Client: The target is a secreted endonuclease from Legionella; the chain used here may be one domain of it. Target sequence: MKRHLIISLLALIMTACAVKDKQYYQAHPEELQKALMGCPNQSPRYVSCSQLKSIALTFNELASQLQANPQKFGNKILELQQQIAQKKEQLKNNPENKQEIQDALQKKQQELTDRLIMVKLFESPAR
The starting design is a 65-residue minibinder. Starting sequence: MDPKTSLIALLDEIADVIEKGGGNPGTTKQIQKLYEDFIEFLRERLKDREAREKLQNIMMMISPL

Modelled complex:
């Protein structure tokens, strides 16, 4: 039944792009690169050049890690997938710190999403 | 022979196995094997000059800023 967890996560990000805010550029590195070309003189309406540079630093660090140590890069993805599943299971137990676990889950999902975007760019001939 | 379709598809299969397993010890070996395949596929992709150039372009994204 649930065959497309990673694909669904990526698709959910794509459908949340009605406003080109920080989350949009986190999900669209090619658009991020284009927007950076206008900095510092011009930025998109809903995101500053400081925010664009912060997102770009994240991708720069991930690309550097992938090139230098693909096993460590892949191990982090596996760790995130396992942590996400564990936190989802913890939430089923109706824990007292439910909000804290939900916040941590969202953070781990964002960390995973950034890496999935890198993998997609890396495997794609994106011409 | 069943060629690898994509890195993303492999990660999606891994995520599905993790979710279905729910801590089942039998799925631990399956997950480990799938991750080993993912890492090997990732390393093979890095041998491709085009793939390495894509990473270089990403790393240069903020250099002129």
């Amino acid at each position: 039944m649930k065959r497309h967890l990673i694909i669904s996560l990526l698709a959910l990000i794509m459908t949340a792009c009605a406003v080109k805010d920080k989350q949009y550029y986190q999900a669209h590195p090619e658009e991020l690169q284009k927007a950076l070309m206008g900095c510092p003189n011009q930025s998109p309406r809903y995101v500053s050049c400081s925010q664009l540079k912060s997102i770009a630093l994240t991708f720069n660090e991930l690309a550097s890690q992938l090139q230098a140590n693909p096993q460590k890069f892949g191990n982090k993805i596996l760790e995130l997938q396992q942590q996400i599943a564990q936190k989802k299971e913890q939430l089923k137990n109706n824990p007292e710190n439910k909000q804290e676990i939900q916040d941590a889950l969202q953070k781990k999902q964002q960390e995973l999403t950034d890496r999935l975007i890198m993998v997609k760019l890396f495997e794609s001939p994106a011409r | 022979m069943d060629p690898k379709t994509s890195l993303i598809a492999l990660l999606d299969e891994i995520a599905d196995v993790i979710e279905k397993g729910g801590g089942n010890p039998g799925t631990t070996k399956q997950i480990q094997k799938l991750y080993e395949d993912f890492i090997e596929f990732l390393r093979e992709r890095l041998k491709d000059r085009e793939a390495r150039e894509k990473l270089q372009n990403i790393m240069m994204m903020i250099s002129p800023l």
What does the site look like, and how is each replacement judged?

Consultant: The modelled site is mostly helical. Greasy target residues such as Ile77, Leu116, Val119 and Phe122 sit among polar ones such as Gln71, Gln81, Lys88 and Glu123. The starting design covers them with three helices. Leu7, Ile8 and Leu11 on its helix 1 lie against Val119, and Glu19 pairs with the target's Lys88. On helix 2, Leu42 and Leu46 meet Pro70 and Phe122. On helix 3, Leu55 and Ile58 reach Ala63, and Met61 follows in the closing loop. All structures here are computed models, and whether a replacement helps, hurts or does nothing is likewise a computed verdict, not a measurement.

Client: The first design carries L7M, near the start of helix 1. What happens?

Consultant: It is predicted to stabilize the complex, so Met7 joins the template. Leu7 touches the target's Val119 and Glu123, and its backbone hydrogen-bonds to Glu123. Met7 does all of this too. Both side chains are greasy and similar in size, and the contacts don't explain the gain.

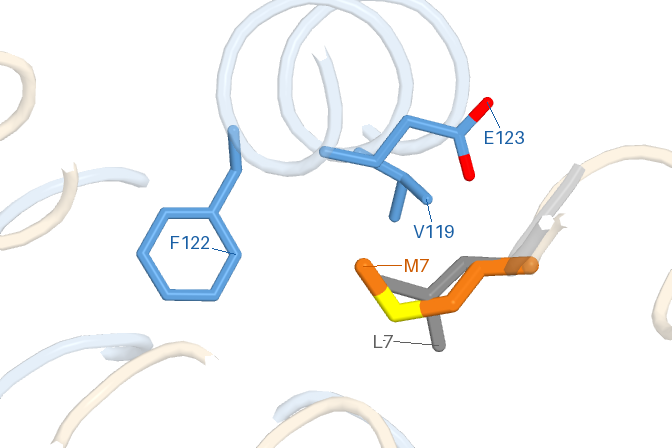
L7M at the target's Val119, Phe122 and Glu123, with the old side chain in gray, the new one in orange and the target in blue. Throughout, dashed lines are the polar contacts of just the one model drawn; a bond that most other predictions lack is treated as absent in the text.

Client: The next design combines S6A/F38V/L46R on that template. How does it fare?

Consultant: The modelled interaction gets weaker, and the template stays as it was. Phe38, on helix 2, rests on the target's Ile77 and Val119; the smaller Val38 holds neither. Leu46 sits against Pro70 and Phe122. Arg46 keeps Pro70 and gains Gln67, including a hydrogen bond to its backbone, but loses Phe122. Position 6 only grazes Glu123 either way. Lost greasy contact at 38 and 46 is a plausible reason, though the three replacements can't be separated.

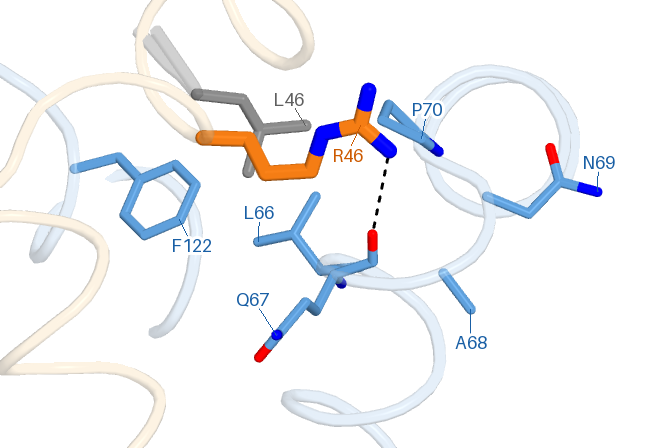
L46R beside the target's Leu66, Gln67, Ala68, Asn69, Pro70 and Phe122.

Client: What about S63F alone, in the loop near the end of the chain?

Consultant: It scores level with the template, which is kept. Neither Ser63 nor Phe63 holds a lasting contact with the target, so the model gives the larger aromatic ring nothing to work on.

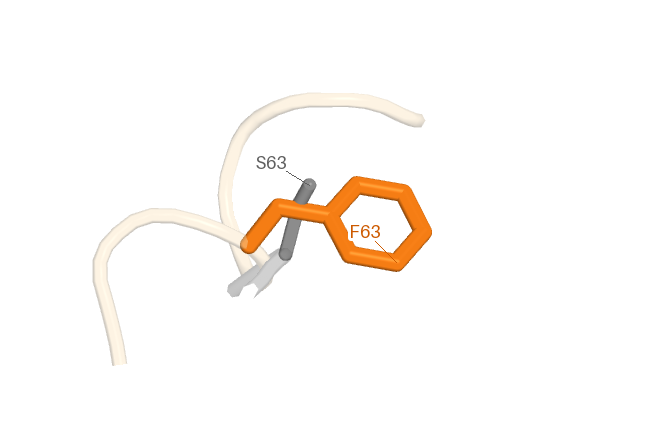
S63F, with no target residue close enough to be drawn.

Client: Then L11Y, in the middle of helix 1?

Consultant: The predicted effect is negative, so Leu11 stays. Leu11 lies on the target's Ile77 and Val119, while its backbone hydrogen-bonds to Gln81. Tyr11 keeps that bond and Ile77, and adds Gln81, Leu112 and Leu116, but gives up Val119. The design's neighboring Ile8 also loses Leu10, Leu116 and Lys120. Tyrosine is probably too bulky here, since its new contacts come at the expense of old ones.

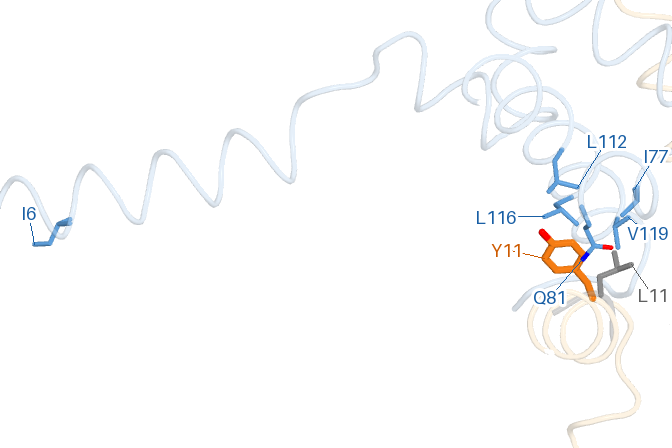
L11Y near the target's Ile6, Ile77, Gln81, Leu112, Leu116 and Val119.

Client: Position 11 comes up again in L11A/E19L/R52L. What does that do?

Consultant: This design scores below the template and is dropped. Ala11 retains the backbone hydrogen bond to Gln81 but no longer touches Ile77 or Val119. At 19, farther along helix 1, contact moves from the target's Leu5 to Ala85. Arg52, on helix 3, only brushes Gln67, and Leu52 touches nothing steadily. Alanine may simply be too small to fill leucine's place, but the other two replacements could share the blame.

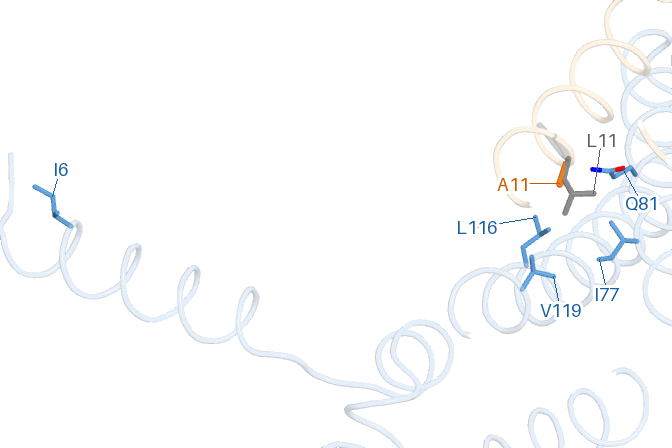
L11A near the target's Ile6, Ile77, Gln81, Leu116 and Val119.

Client: And S6H/D12F/R45K?

Consultant: No real change is predicted, and the template stands. Asp12, on helix 1, hydrogen-bonds to the backbone of the target's His4, Leu5 and Ile6; Phe12 loses all that and just grazes Leu116. Arg45, on helix 2, bonds to the backbone of Phe122 and Ser124, whereas Lys45 keeps only its contact with Phe122. His6 still merely grazes Glu123. The contacts don't show why so many lost hydrogen bonds cost nothing overall.

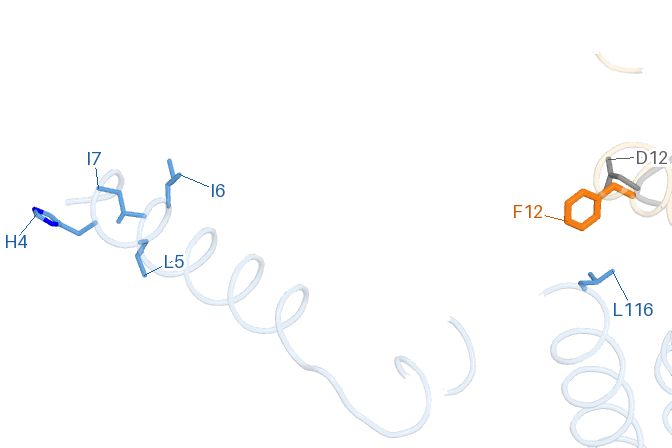
D12F near the target's His4, Leu5, Ile6, Ile7 and Leu116.

Client: Next is F41K, on helix 2. What is the result?

Consultant: The modelled interaction gets stronger, and Lys41 joins Met7 in the template. Neither Phe41 nor Lys41 has a steady contact with the target, so the gain isn't a new bond at this position. Lysine's charge probably suits a spot facing water better than a greasy ring does.

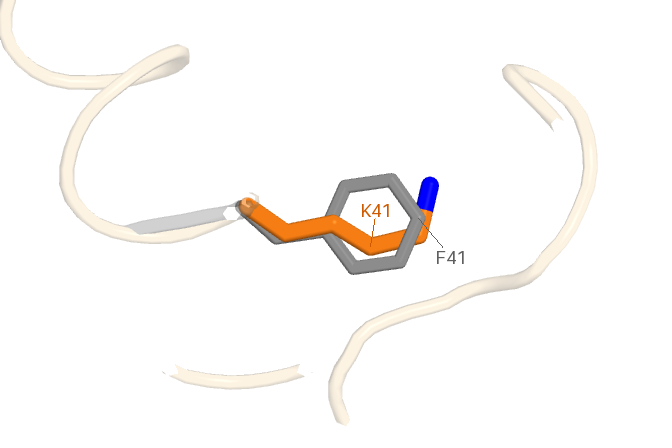
F41K, with no target residue close enough to be drawn.

Client: On that template, what do M7F/I31V/Y35D do together?

Consultant: They leave the prediction about where it was, so none is adopted. Phe7 keeps the backbone hydrogen bond to Glu123 and touches Val119 and Phe122 as well as Glu123. Val31, on helix 2, settles on Leu78, which Ile31 only grazed. Tyr35, also on helix 2, hydrogen-bonds to Gln71 and Asn75 and lies against Gly74, Asn75 and Leu78; the small, charged Asp35 keeps Leu78 alone. Gains at 7 and 31 may offset the loss at 35, but this design can't prove it.

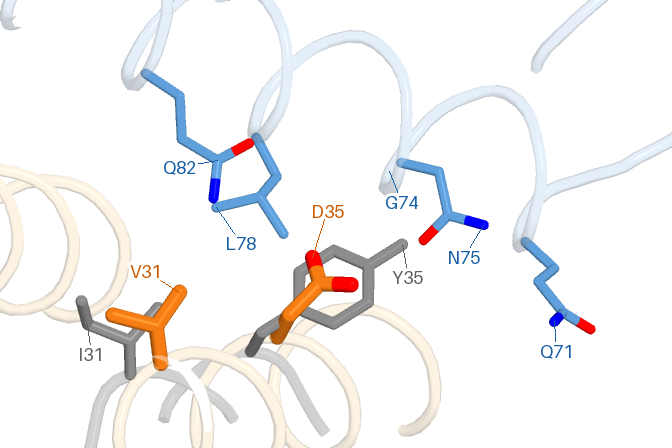
Y35D and I31V near the target's Gln71, Gly74, Asn75, Leu78 and Gln82.

Client: Does S63F behave differently now that Lys41 is in place?

Consultant: No, it again ties with the template, and Ser63 remains. Phe63 now grazes the target's Asn60, where Ser63 has no steady contact. So slight a touch would not be expected to count for much.

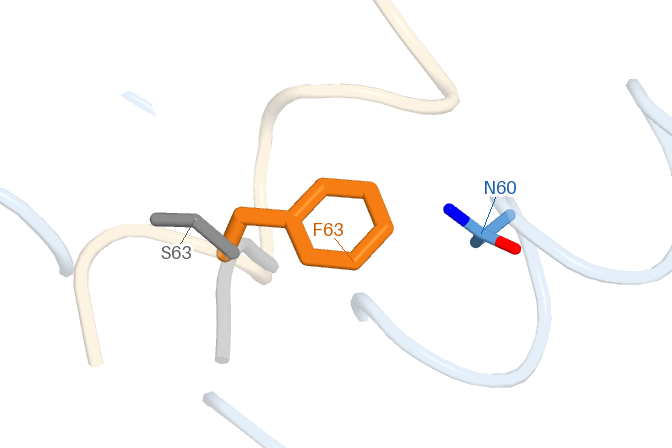
S63F near the target's Asn60.

Client: What about M61L, in the same closing loop?

Consultant: The predicted effect is close to nil, and Met61 is kept. Met61 reaches the target's Leu32, Gln33, Leu36 and Ala56, while Leu61 holds only Gln33. Elsewhere, the design's Ser6 picks up a hydrogen bond to Glu123. That may make up for some of the lost contact, though the model doesn't settle the point.

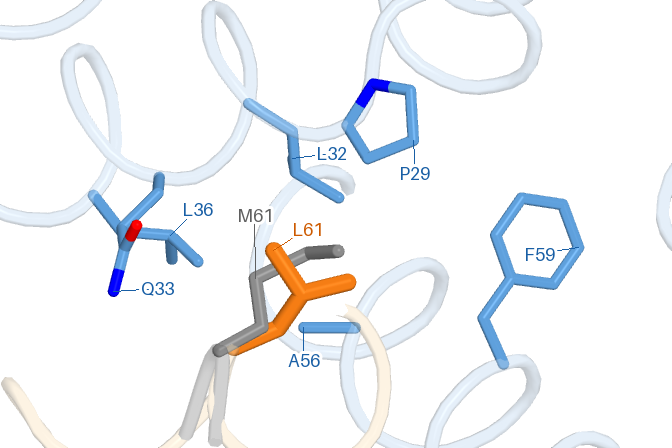
M61L near the target's Pro29, Leu32, Gln33, Leu36, Ala56 and Phe59.

Client: Then S6T/I39M/I62R, spread over the first loop, helix 2 and the last loop?

Consultant: The trio scores above the template, and all three replacements are carried forward with Met7 and Lys41. Thr6 rests on the target's Glu123, which Ser6 only grazed. Met39 stays on Gln71 but leaves Gly74. Arg62 gives up Lys53, Ala56 and Leu57, while its backbone gains a hydrogen bond to Gln33. Threonine's extra bulk may help at 6, but nothing here shows which replacement earns the gain.

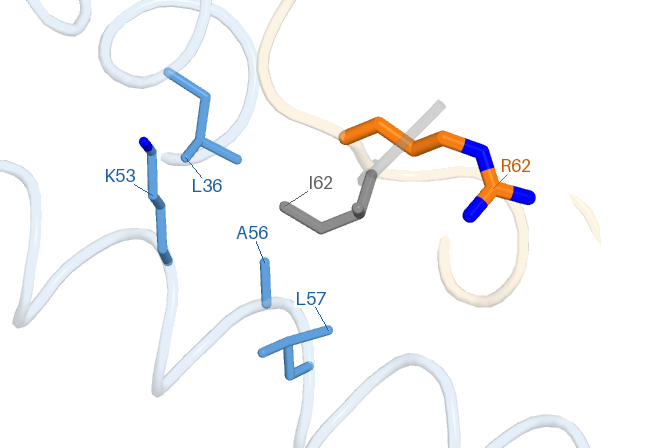
I62R near the target's Leu36, Lys53, Ala56 and Leu57.

Client: The next design takes position 6 back to serine, in T6S/A51G/S63F. Does that matter?

Consultant: Not noticeably: the modelled binding holds steady, and the template is unchanged. Ser6 goes back to grazing Glu123. Ala51, at the start of helix 3, sits on the target's Phe122, which Gly51, with no side chain to offer, barely meets. Phe63 trades Lys53 for Ala56. The backbone hydrogen bond from Arg62 to Gln33 disappears too. These small losses don't add up to a predicted penalty, and the contacts don't say why.

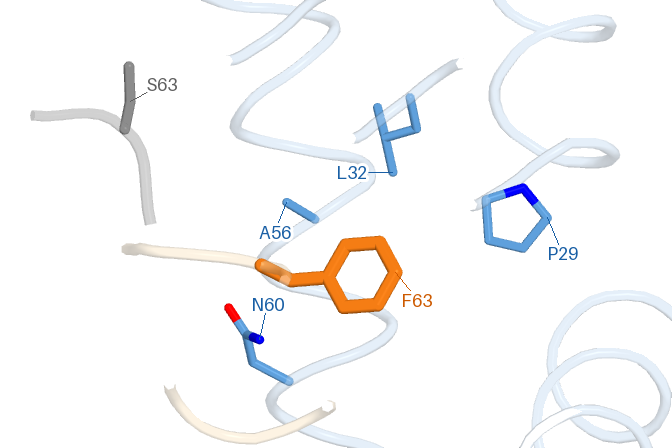
S63F near the target's Pro29, Leu32, Ala56 and Asn60, with the old binder laid onto the new pose.

Client: And S63F by itself on this template?

Consultant: Once more there is no clear shift, so Ser63 stays. This time Phe63 does find partners: the target's Leu36, Lys53, Ala56 and Leu57, against Lys53 alone for Ser63. Added greasy contact in this loop evidently need not improve the prediction.

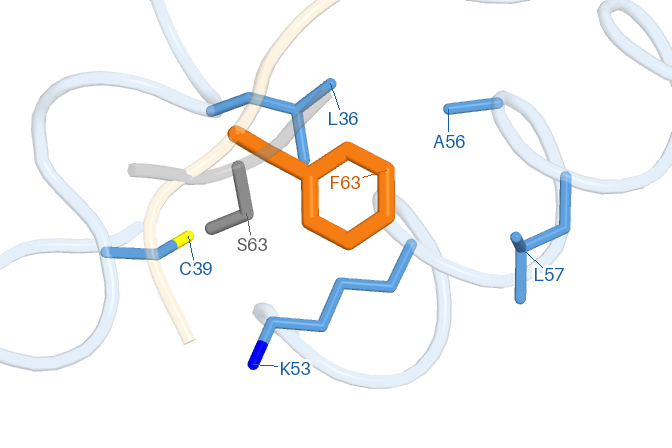
S63F near the target's Leu36, Cys39, Lys53, Ala56 and Leu57.

Client: R45K was part of an earlier group. What does it do alone?

Consultant: It performs on a par with the template, which keeps Arg45. The arginine side chain hydrogen-bonds to the backbone of the target's Phe122 and Ser124 and lies on Phe122. Lys45 has neither bond and only grazes Phe122 and Glu123. Both side chains are positively charged, and that shared charge may be what matters near Glu123.

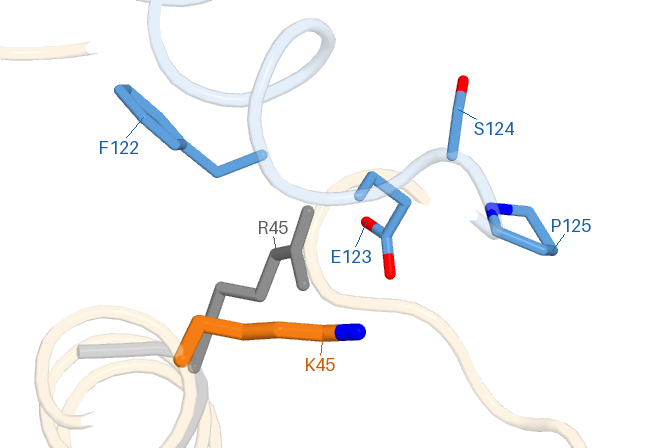
R45K near the target's Phe122, Glu123, Ser124 and Pro125.

Client: What about L11P/M39L/E50W?

Consultant: This design is predicted to destabilize the complex, so it goes no further. Pro11 keeps Leu116 and the backbone hydrogen bond to Gln81 but loses Ile77 and Val119. Nearby, Met7 loses its contact and its backbone hydrogen bond with Glu123. Leu39 holds Gln71 and adds Gly74, and Trp50, on helix 3, gains Phe122, Ser124 and Pro125. Proline fits poorly inside a helix, which is a likely cause, but the group leaves that unproven.

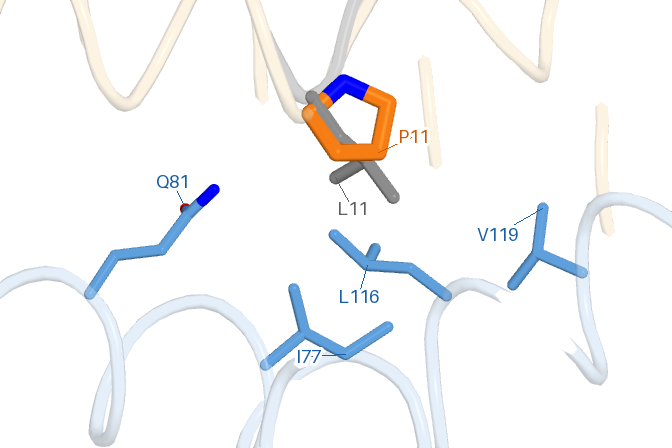
L11P near the target's Ile77, Gln81, Leu116 and Val119.

Client: And E19I/F38L/I58K?

Consultant: The predicted effect is strongly negative, and the template is untouched. Ile58, on helix 3, nestles against the target's Phe59, Ala63 and Met118, with a backbone hydrogen bond to Asn60. Lys58 loses all of these and has only a backbone bond to Gln33. Ile19 can't form the salt bridge that Glu19 makes with Lys88, and Leu38 misses the Val119 contact of Phe38. A charged lysine among greasy residues is probably costly, but each replacement gives something up, so the damage can't be apportioned.

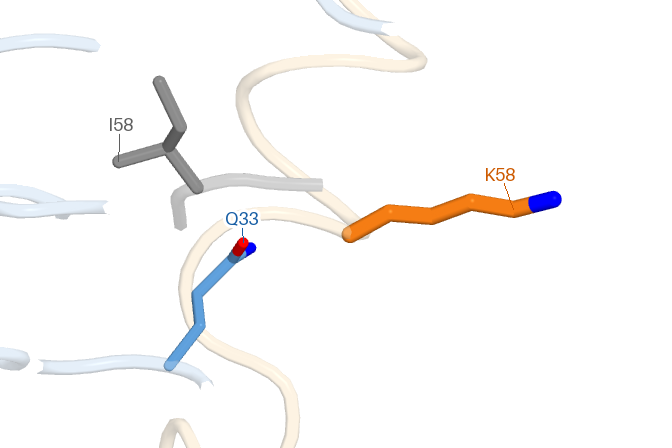
I58K near the target's Gln33, with the old binder laid onto the new pose.

Client: How does K54E, on helix 3, turn out?

Consultant: It comes out even with the template, so Lys54 remains. The lysine side chain hydrogen-bonds to the backbone of the target's Leu121 and Ser124. Glu54 loses both bonds and only skims Pro29 and Leu121. Even a reversed charge makes little predicted difference, which suggests that those bonds contribute little.

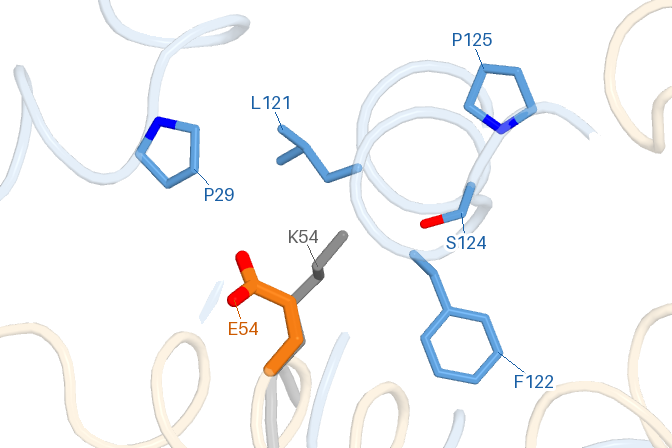
K54E near the target's Pro29, Leu121, Phe122, Ser124 and Pro125.

Client: Which design stands as the best overall?

Consultant: It is the template carrying S6T/L7M/I39M/F41K/I62R, predicted to bind far better than the starting design. Final sequence: MDPKTTMIALLDEIADVIEKGGGNPGTTKQIQKLYEDFMEKLRERLKDREAREKLQNIMMMRSPL

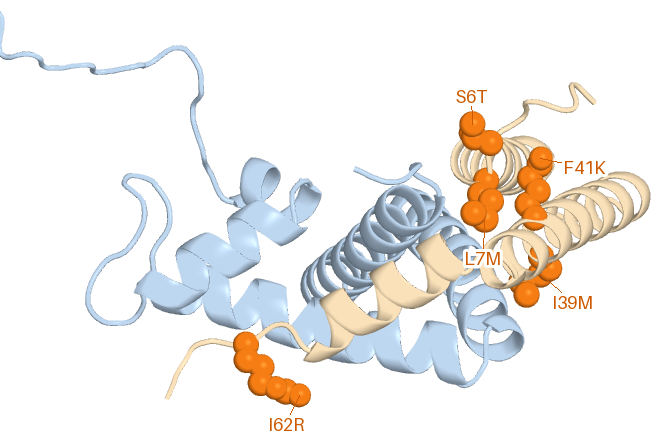
The whole final complex, with the target in pale blue, the binder in pale orange and the side chains that differ from the start as orange spheres.

Client: So what does this target want from a binder?

Consultant: The predictions favor a greasy core with polar contacts around it. Position 11 gives the most consistent signal: leucine, lying on Ile77, Leu116 and Val119, outscores tyrosine alone, and alanine and proline within groups. Position 7 takes methionine over leucine, beside Val119 and Glu123.

Phenylalanine at 38, leucine at 46 and isoleucine at 58 also look worth keeping. Designs that shrink the first or put a charge at either of the others score lower, though always in combination. The same caution applies to Glu19, whose negative charge suits Lys88. Leu42 and Leu55 share the greasy surface around Leu66 and Phe122, but no replacement tests them.

Away from the target, lysine is favored over phenylalanine at 41. Thr6, Met39 and Arg62 are favored as a set, with no single one proven.

Other positions are forgiving. Lysine at 45, glutamate at 54, leucine at 61 and phenylalanine at 63 each leave the prediction about level, so hydrogen bonds or extra contacts there are poor guides. What to avoid, on these predictions, is a bulkier, smaller or helix-breaking residue at 11 and, more tentatively, a charge within the greasy core.